Q: What surface does the starting nanobody cover on this target, a bacterial ABM domain-containing protein?
Target: MLIIEGWLHFAPGEIDKFAEAARIMVEATHQEEGCLHYSFARDMANPDILRIAERWTDDAALDAHLTSPHMAAFGAGLAQVERIGADIRLYNGDEVRRIM
Starting nanobody: EVQLVESGGGLVQPGGSLRLSCAASGVTISNYLMGWFRQAPGKGREFVATHVTYRKIGRTNYADSVKGRFTISRDNAGNSVYLQMNSLRAEDTAVYYCLFGDLSSFSPGFLEAYWGQGTQVTVSS

Structure prediction before any mutation:
């Protein structure tokens, strides 16, 4: 299982300009084969940070996602807003157990 | 620095053809997305076609509205992408923008994307 987590840090006020593009991206991604989880969330401690959490079945599913039309549209939307930082990481692993 | 040079726009009659070109410089081309978006007057930019190379695997994608009429391709060196547009219709009238996305890593910026200046395509009788 592939796990992506991280954050995008937007310049003050810029995150709201991205909200519709982010929503469209999440909706389209949920329809993809091999998408186990896909979520964008606003950070409670810093309203200019977008938190990212994704789970994918394998490399083929993730590669299809990265090459999709909605990824291209998402990239176009992201290029129109000012960012000041990012940290996004890919892991390979399995669930040990469900805690809740 | 990445630079994109677009060409091939113009005025054409319905049913005609055009070929758009986008040449990229200042890029490493091993993992990338290149493609075309378009913007009609009073509308947002919409996806047209992409060519992606990631982990030596190439893929193409098309918007439903252009499937069967438009073909995206690249040269053997991979520094240029082309959009062959056949059977053009009035609704294809737009400014066409080249997009380059660097997929070399999931480092800061996730997707570093660059736009060309656009080339006008006008389909009119």
């Amino acid at each position: 299982m592939l796990i992506i987590e991280g954050w995008l840090h937007f310049a003050p006020g810029e995150i709201d300009k991205f909200a519709e593009a982010a929503r469209i991206m999440v909706e389209a991604t949920h329809q993809e084969e091999g998408c186990l989880h896909y979520s964008f969330a606003r950070d409670m401690a810093n309203p200019d940070i977008l938190r990212i959490a994704e789970r994918w079945t394998d490399d083929a599913a993730l590669d299809a996602h990265l090459t999709s039309p909605h990824m291209a549209a998402f990239g176009a939307g992201l290029a129109q807003v000012e960012r000041i930082g990012a940290d996004i990481r890919l892991y390979n692993g399995d669930e040990v157990r469900r805690i809740m | 620095e990445v630079q994109l040079v677009e060409s091939g726009g113009g005025l054409v009659q319905p049913g005609g053809s055009l070929r758009l070109s986008c040449a990229a410089s200042g890029v490493t081309i091993s993992n990338y997305l290149m493609g075309w978006f378009r913007q009609a007057p009073g509308k947002g930019r919409e996806f047209v076609a992409t060519h992606v190379t990631y982990r030596k695997i190439g893929r193409t994608n098309y918007a439903d509205s252009v499937k069967g009429r438009f073909t995206i391709s690249r040269d053997n060196a991979g520094n240029s992408v082309y959009l062959q547009m056949n059977s053009l219709r009035a609704e294809d009238t737009a400014v066409y923008y080249c997009l380059f996305g660097d997929l070399s890593s999931f480092s800061p910026g996730f997707l570093e994307a660059y736009w060309g200046q656009g080339t006008q395509v006008t389909v009119s009788s």

A: Mostly a helical stretch, from the target's Asp63 to Ala76, with neighboring loop and strand residues. CDR2 lies by its acidic end, while CDR3 and the framework cover largely nonpolar ground. Both chains are numbered sequentially, without an antibody scheme. Every structure and binding effect here is computed, with no experimental measurement behind it.

Q: What does the first trial, Leu99→Arg in the binder's CDR3, do?

A: It is expected to make a weaker binder. Leu99 only grazes the target's Ala72, and the variant cannot be placed reliably. A long, charged side chain may suit this nonpolar spot poorly.

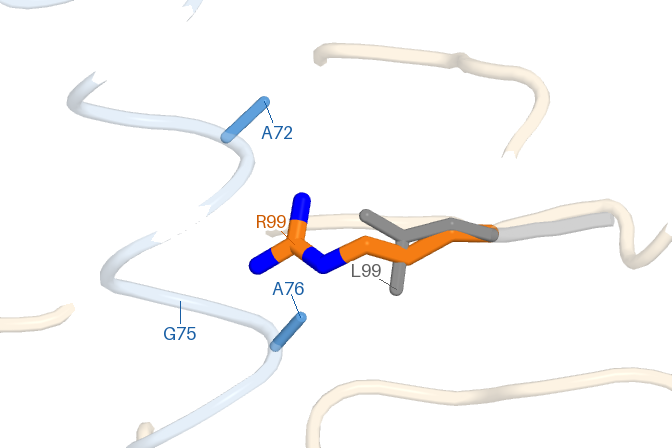
Leu99→Arg overlaid on the earlier pose near Ala72, Gly75 and Ala76, with the old side chain gray, the new one orange and target residues blue. Only one of the repeated predictions is pictured each time, with dashes for its possible hydrogen bonds; the text counts only contacts that most of the models share.

Q: And Pro108→Val with Ala113→Tyr, both in CDR3?

A: Predicted binding is about the same, so the starting sequence remains the working design. Pro108 has no lasting contact, and Ala113 just brushes the target's Gly75 and Ala79. The variant's pose is uncertain, leaving little to interpret.

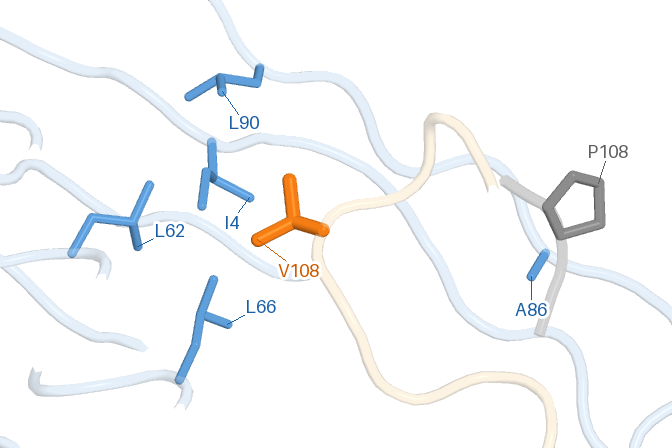
Pro108→Val overlaid on the earlier pose near the target's Leu62, Leu66 and Leu90.

Q: What about Leu99→Thr with Phe110→Val?

A: A weaker binder is expected. CDR3's Phe110 rests against the target's Phe74 and Ile88, which a short valine might not reach. However, no dependable pose emerges, and Thr99 could share the blame.

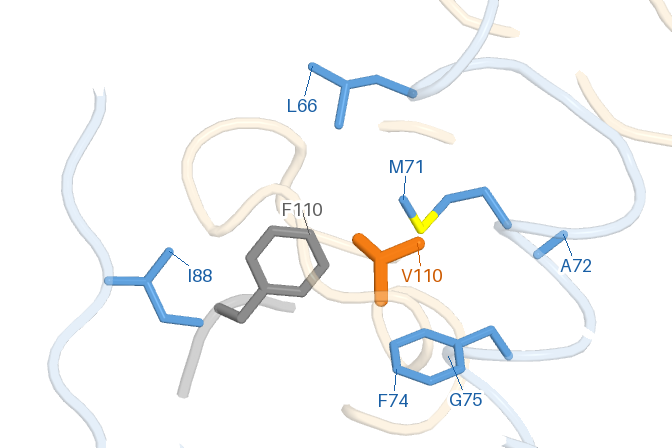
Phe110→Val overlaid on the earlier pose near the target's Phe74 and Ile88.

Q: How does Gly58→Asp in CDR2 fare with Phe106→Arg in CDR3?

A: This is expected to be a stronger binder and becomes the working design. Phe106 leans on the target's Leu66, whereas arginine forms a salt bridge with Asp59 and lies against Leu90. The binder's Tyr54 gains contact with Thr67 and its Ile57 with Asp63, while its Leu111 leaves Gly75. Position 58 stays clear of the target. Charge pairing plausibly helps, but neither edit is isolated.

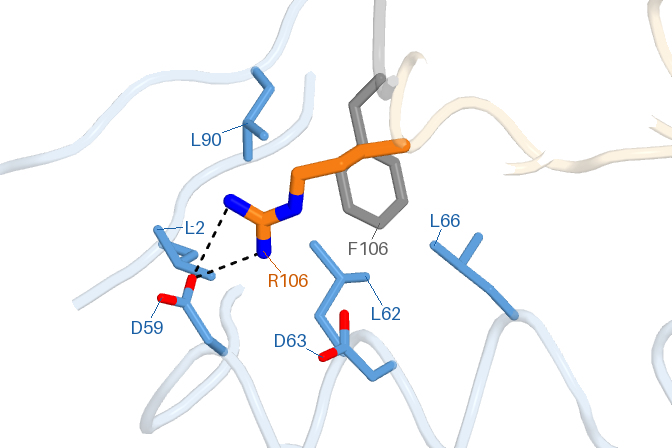
Phe106→Arg near the target's Asp59, Leu66 and Leu90, with the old binder overlaid on the new pose.

Q: What follows from Arg59→His in CDR2 with Arg106→Met?

A: No real change in binding is predicted, and the working design stands. The binder's position 59 loses its hydrogen bond to the target's Thr67. Met106 trades the Asp59 salt bridge and Leu90 for Leu66, so nonpolar contact may compensate.

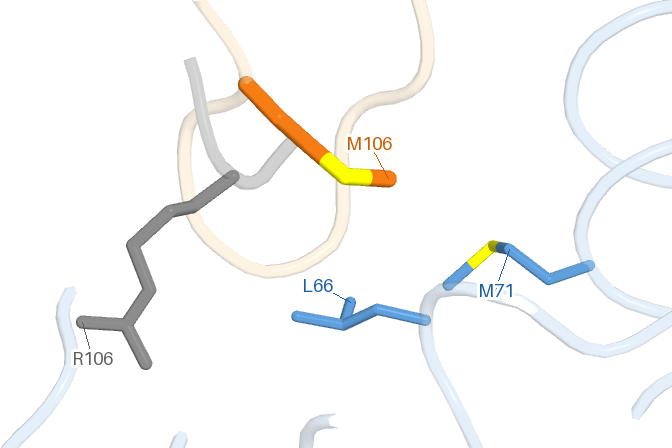
Arg106→Met near the target's Leu66 and Met71, with the old binder overlaid on the new pose.

Q: And Thr50→Tyr with Ile57→His, both in CDR2?

A: The pair is expected to give a weaker binder. Thr50 skims the target's Ala72, and Ile57 sits against Asp63. Tyrosine might crowd the helix, though the pose is too uncertain to tell.

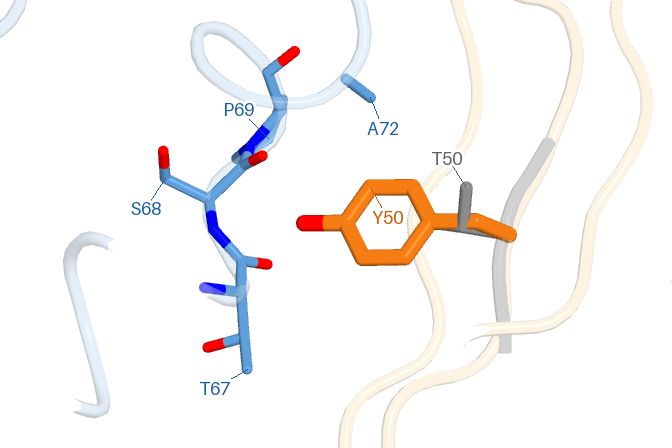
Thr50→Tyr overlaid on the earlier pose near the target's Pro69 and Ala72.

Q: How about Ser105→Asp with Arg106→Phe in CDR3?

A: Expected binding is roughly level, so neither edit is kept. Position 105 stays off the target, and Phe106 gives up arginine's contacts with Asp59 and Leu90. The contacts do not explain the tie, which cautions against calling that salt bridge essential.

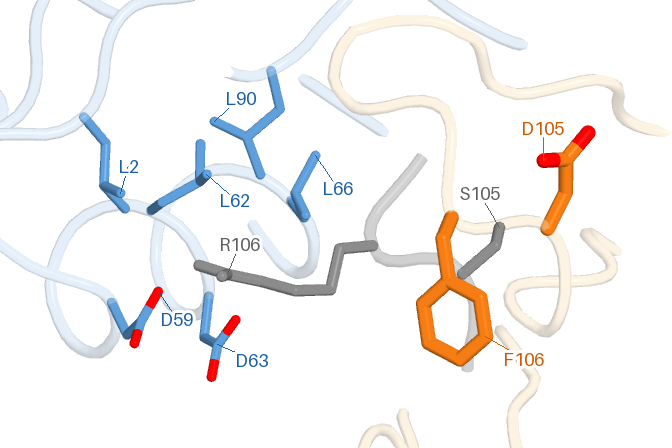
Arg106→Phe and Ser105→Asp near the target's Asp59, Asp63 and Leu90.

Q: What does Leu103→Met in CDR3 do alone?

A: It yields what is expected to be a stronger binder, now the working design. Leucine hardly reaches the target's Thr67, while methionine settles against Leu66. Its longer, flexible side chain probably fits that hydrophobic surface better, and here the gain belongs to one edit.

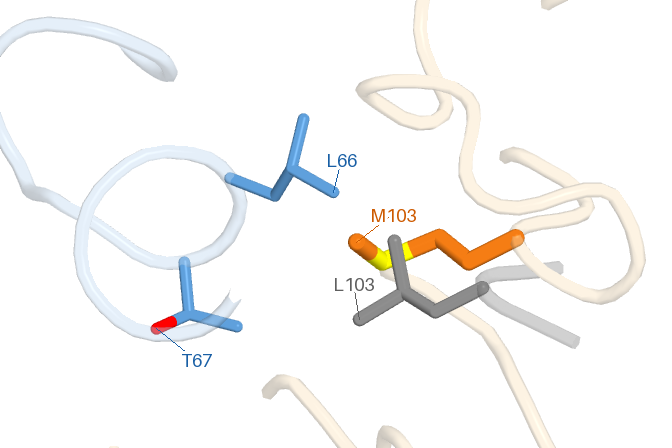
Leu103→Met beside the target's Leu66 and Thr67.

Q: What happens with Arg106→Ser and Phe110→Asp?

A: The prediction is a weaker binder. In the working design, Arg106 pairs with the target's Asp59 and Asp63 and touches Leu90, while Phe110 nestles among Met71, Phe74, Gly75 and Leu78. Serine loses its hold, and aspartate merely grazes Arg83. A carboxylate is probably a poor substitute in that greasy patch.

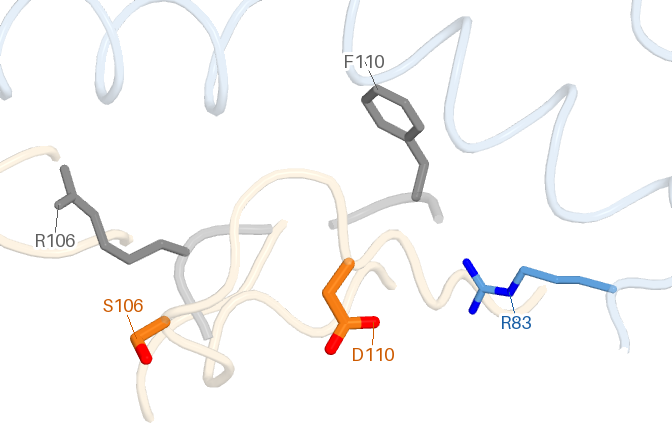
Phe110→Asp and Arg106→Ser with the target's Arg83, the old binder overlaid on the new pose.

Q: And Arg55→Trp in CDR2 with Leu111→Glu in CDR3?

A: A much weaker binder is expected. Trp55 loses the salt bridge to the target's Asp63, and Glu111 only brushes Arg83, where leucine makes a backbone hydrogen bond. Phe110 also leaves Leu78. New contacts from the binder's Arg106 to Leu62 and Pro108 to Ile88 apparently cannot offset these losses.

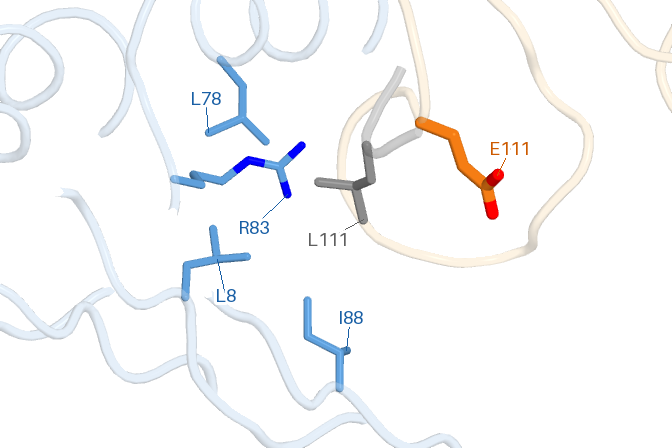
Leu111→Glu near the target's Leu78, Arg83 and Ile88.

Q: How does Thr50→Ala with Phe110→Leu come out?

A: It is expected to be a weaker binder. Ala50 loses a faint touch on the target's Ala72, and Leu110 keeps none of the ring's contacts. The binder's Arg106 picks up Leu62 and Leu66, and its Gly109 backbone bonds to Arg83. Still, being hydrophobic seems insufficient at position 110.

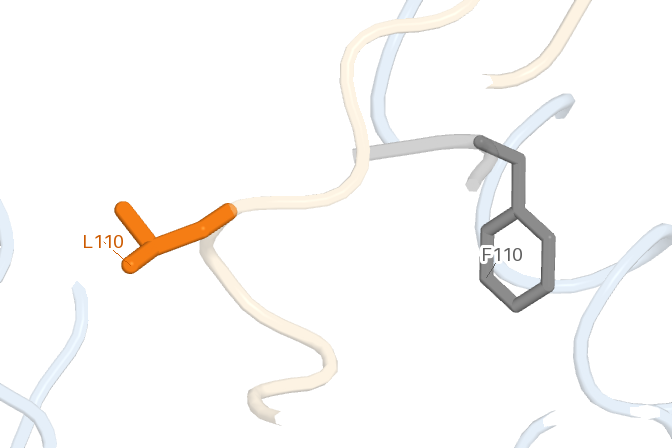
Phe110→Leu, the old binder overlaid on the new pose, with no target residue close enough to draw.

Q: What about Arg55→Gln with Arg59→Asp in CDR2?

A: Together they are expected to make a weaker binder. Gln55 only skims the target's Asp63 instead of forming a salt bridge, Asp59 of the binder loses arginine's hydrogen bond to Thr67, and Phe110 slips off Leu78. Removing positive charge near an acidic surface is a plausible cause.

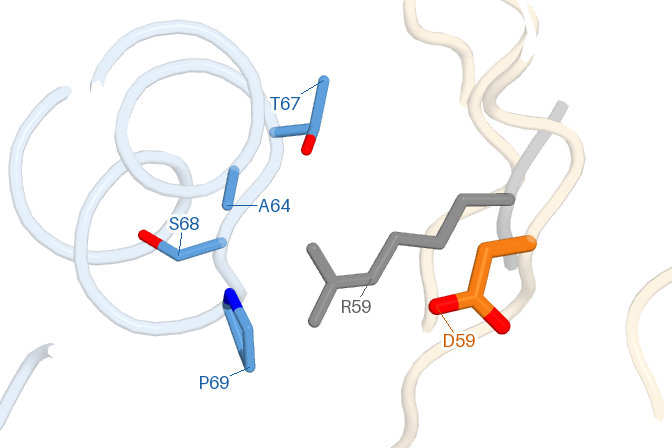
Arg59→Asp near the target's Thr67, Ser68 and Pro69.

Q: And Tyr54→Met in CDR2 with Arg106→Asp?

A: Expect a weaker binder. Met54 keeps tyrosine's contacts with the target's Asp63, Leu66 and Thr67, but Asp106 loses all of arginine's, and Phe110 leaves Leu78. Repulsion from the target's aspartates may contribute.

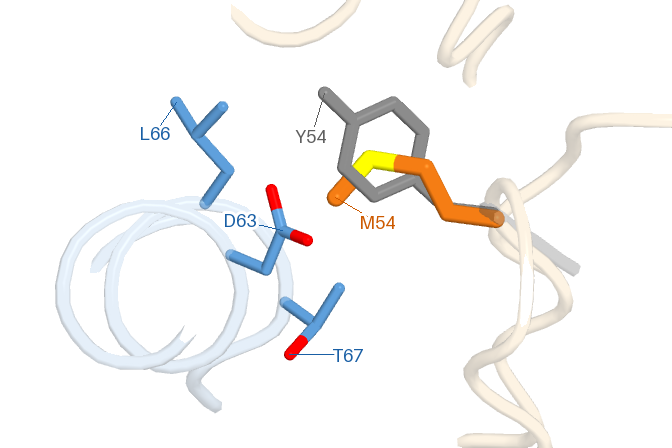
Tyr54→Met beside the target's Asp63, Leu66 and Thr67.

Q: What do Arg106→Trp and Phe110→Trp do?

A: That variant is expected to be a weaker binder. Trp106 finds no stable partner, and Trp110 retains the target's Met71 and Gly75 but loses Phe74 and Leu78. The binder's Met103 also comes off Leu66. The bulkier rings may keep CDR3 from seating.

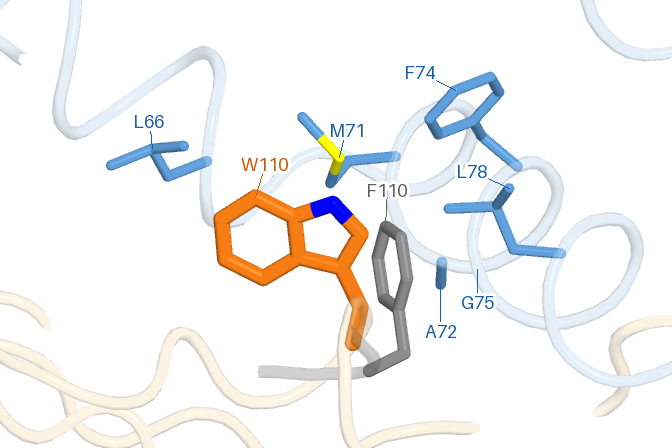
Phe110→Trp near the target's Met71, Phe74, Gly75 and Leu78.

Q: How about Met103→Leu with Arg106→Phe?

A: A weaker binder is the prediction. Leu103 only brushes the target's Leu66 and Thr67, while Phe106 meets Leu66 but forfeits the salt bridges. The binder's Ile57 also leaves Thr67. This fits methionine's earlier benefit, though both edits may count.

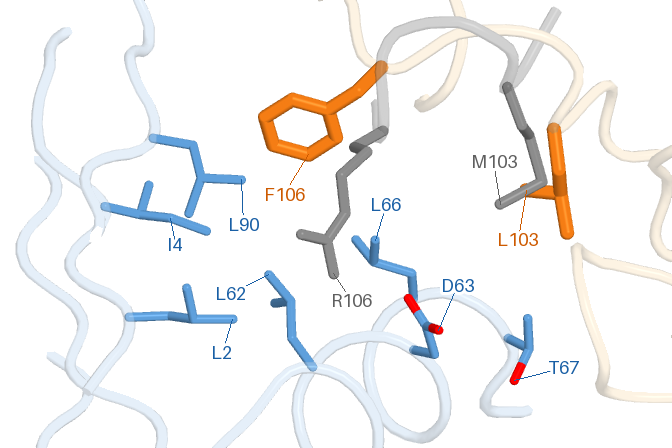
Arg106→Phe and Met103→Leu near the target's Asp63, Leu66 and Thr67.

Q: And Tyr54→Lys with Phe110→Leu?

A: This is expected to be a much weaker binder. It removes both the ring against the target's Asp63, Leu66 and Thr67 and the ring by Phe74. Both ends of the interface may suffer, but no trustworthy pose confirms that.

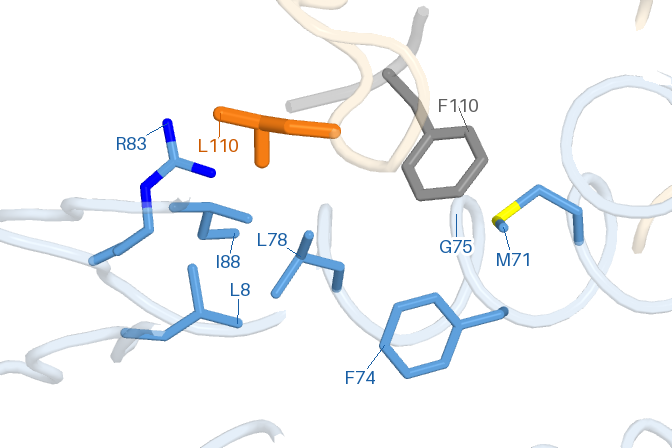
Phe110→Leu overlaid on the earlier pose near the target's Met71, Phe74 and Leu78.

Q: What comes of Val52→Met with Tyr54→Trp in CDR2?

A: The expectation is a far weaker binder. Val52 and Tyr54 both lie against the target's Thr67, so enlarging them together could overcrowd it. The variant's placement is unreliable, so this remains a guess.

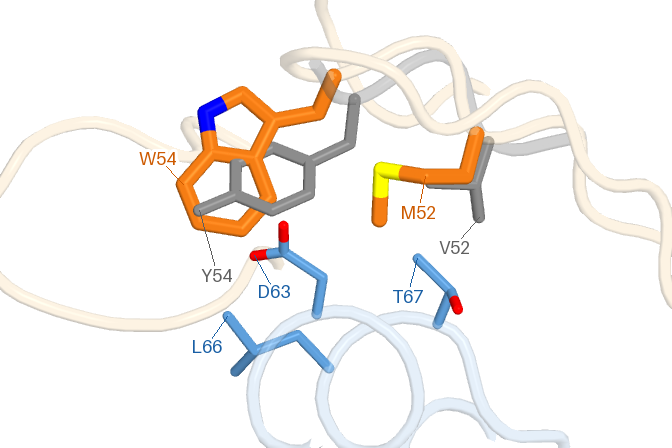
Tyr54→Trp and Val52→Met near the target's Asp63, Leu66 and Thr67.

Q: How does Ile57→Val in CDR2 fare with Gly109→Phe in CDR3?

A: It is expected to be a much stronger binder and becomes the working design. Gly109 has no persistent contact, but phenylalanine covers the target's Met71, Ala72 and Gly75. Val57 keeps Thr67 and releases Asp63, and the binder's Arg59 loses its hydrogen bond to Thr67. Small alanine and glycine residues leave room for a ring against the helix, making Phe109 the likelier contributor, though it is not tested alone.

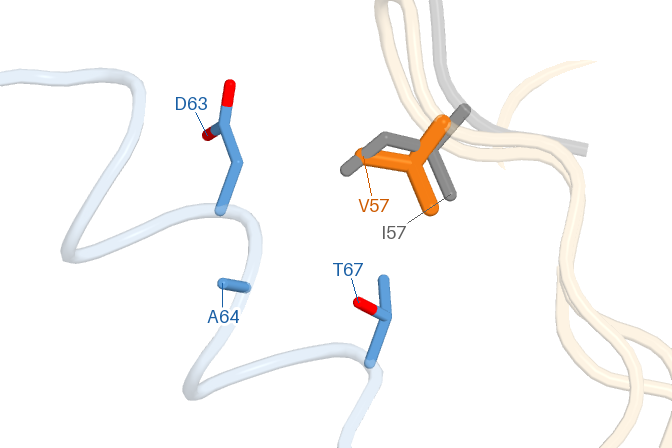
Ile57→Val near the target's Asp63, Ala64 and Thr67.

Q: And Asn31→Glu in CDR1 with Ser107→Arg in CDR3?

A: A stronger binder is expected, and both edits join the working design. Neither position holds the target before or after. Elsewhere, the binder's Tyr54 gains a hydrogen bond to Asp63, and its Arg106 gains contact with Leu62 and a salt bridge to Asp63. The effect may be indirect, through loop shape or charge.

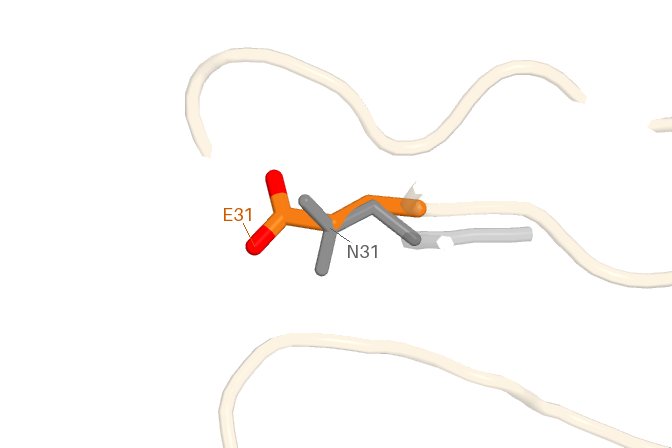
Asn31→Glu, with no target residue close enough to draw.

Q: Which design is best overall?

A: That one, carrying Asn31→Glu, Ile57→Val, Gly58→Asp, Leu103→Met, Phe106→Arg, Ser107→Arg and Gly109→Phe. It is expected to be a much stronger binder than the start, and its interface is modelled with confidence.
Final nanobody: EVQLVESGGGLVQPGGSLRLSCAASGVTISEYLMGWFRQAPGKGREFVATHVTYRKVDRTNYADSVKGRFTISRDNAGNSVYLQMNSLRAEDTAVYYCLFGDMSSRRPFFLEAYWGQGTQVTVSS

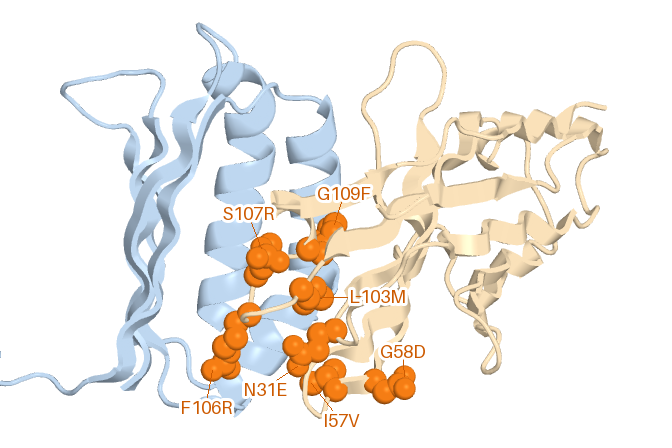
The whole final complex, with the target pale blue, the binder pale orange and side chains that differ from the start as orange spheres.

Q: What does this target want from a binder?

A: The predictions favor nonpolar cover along its helical face. The binder's Phe109 lies over Met71, Ala72 and Gly75, its Phe110 reaches Phe74 and Leu78, and its flexible Met103 meets Leu66. The framework's Phe37, Phe47 and Trp115 extend that cover, and the backbone of its Leu111 bonds to the target's Arg83.

Around the target's Asp59 and Asp63, they favor positive charge from the binder's Arg55 and Arg106, although some variants lacking Arg106 hold level. Next door, the binder's Tyr54 combines a ring against Leu66 and Thr67 with a hydrogen bond to Asp63, and compact valines at 52 and 57 fit against Thr67.

They disfavor arginine at binder position 99, acids at 106 or 111, enlarging 52 and 54 together, and replacing Arg55, Tyr54 or Phe110. Most of those warnings come from paired edits, so each position's share is uncertain.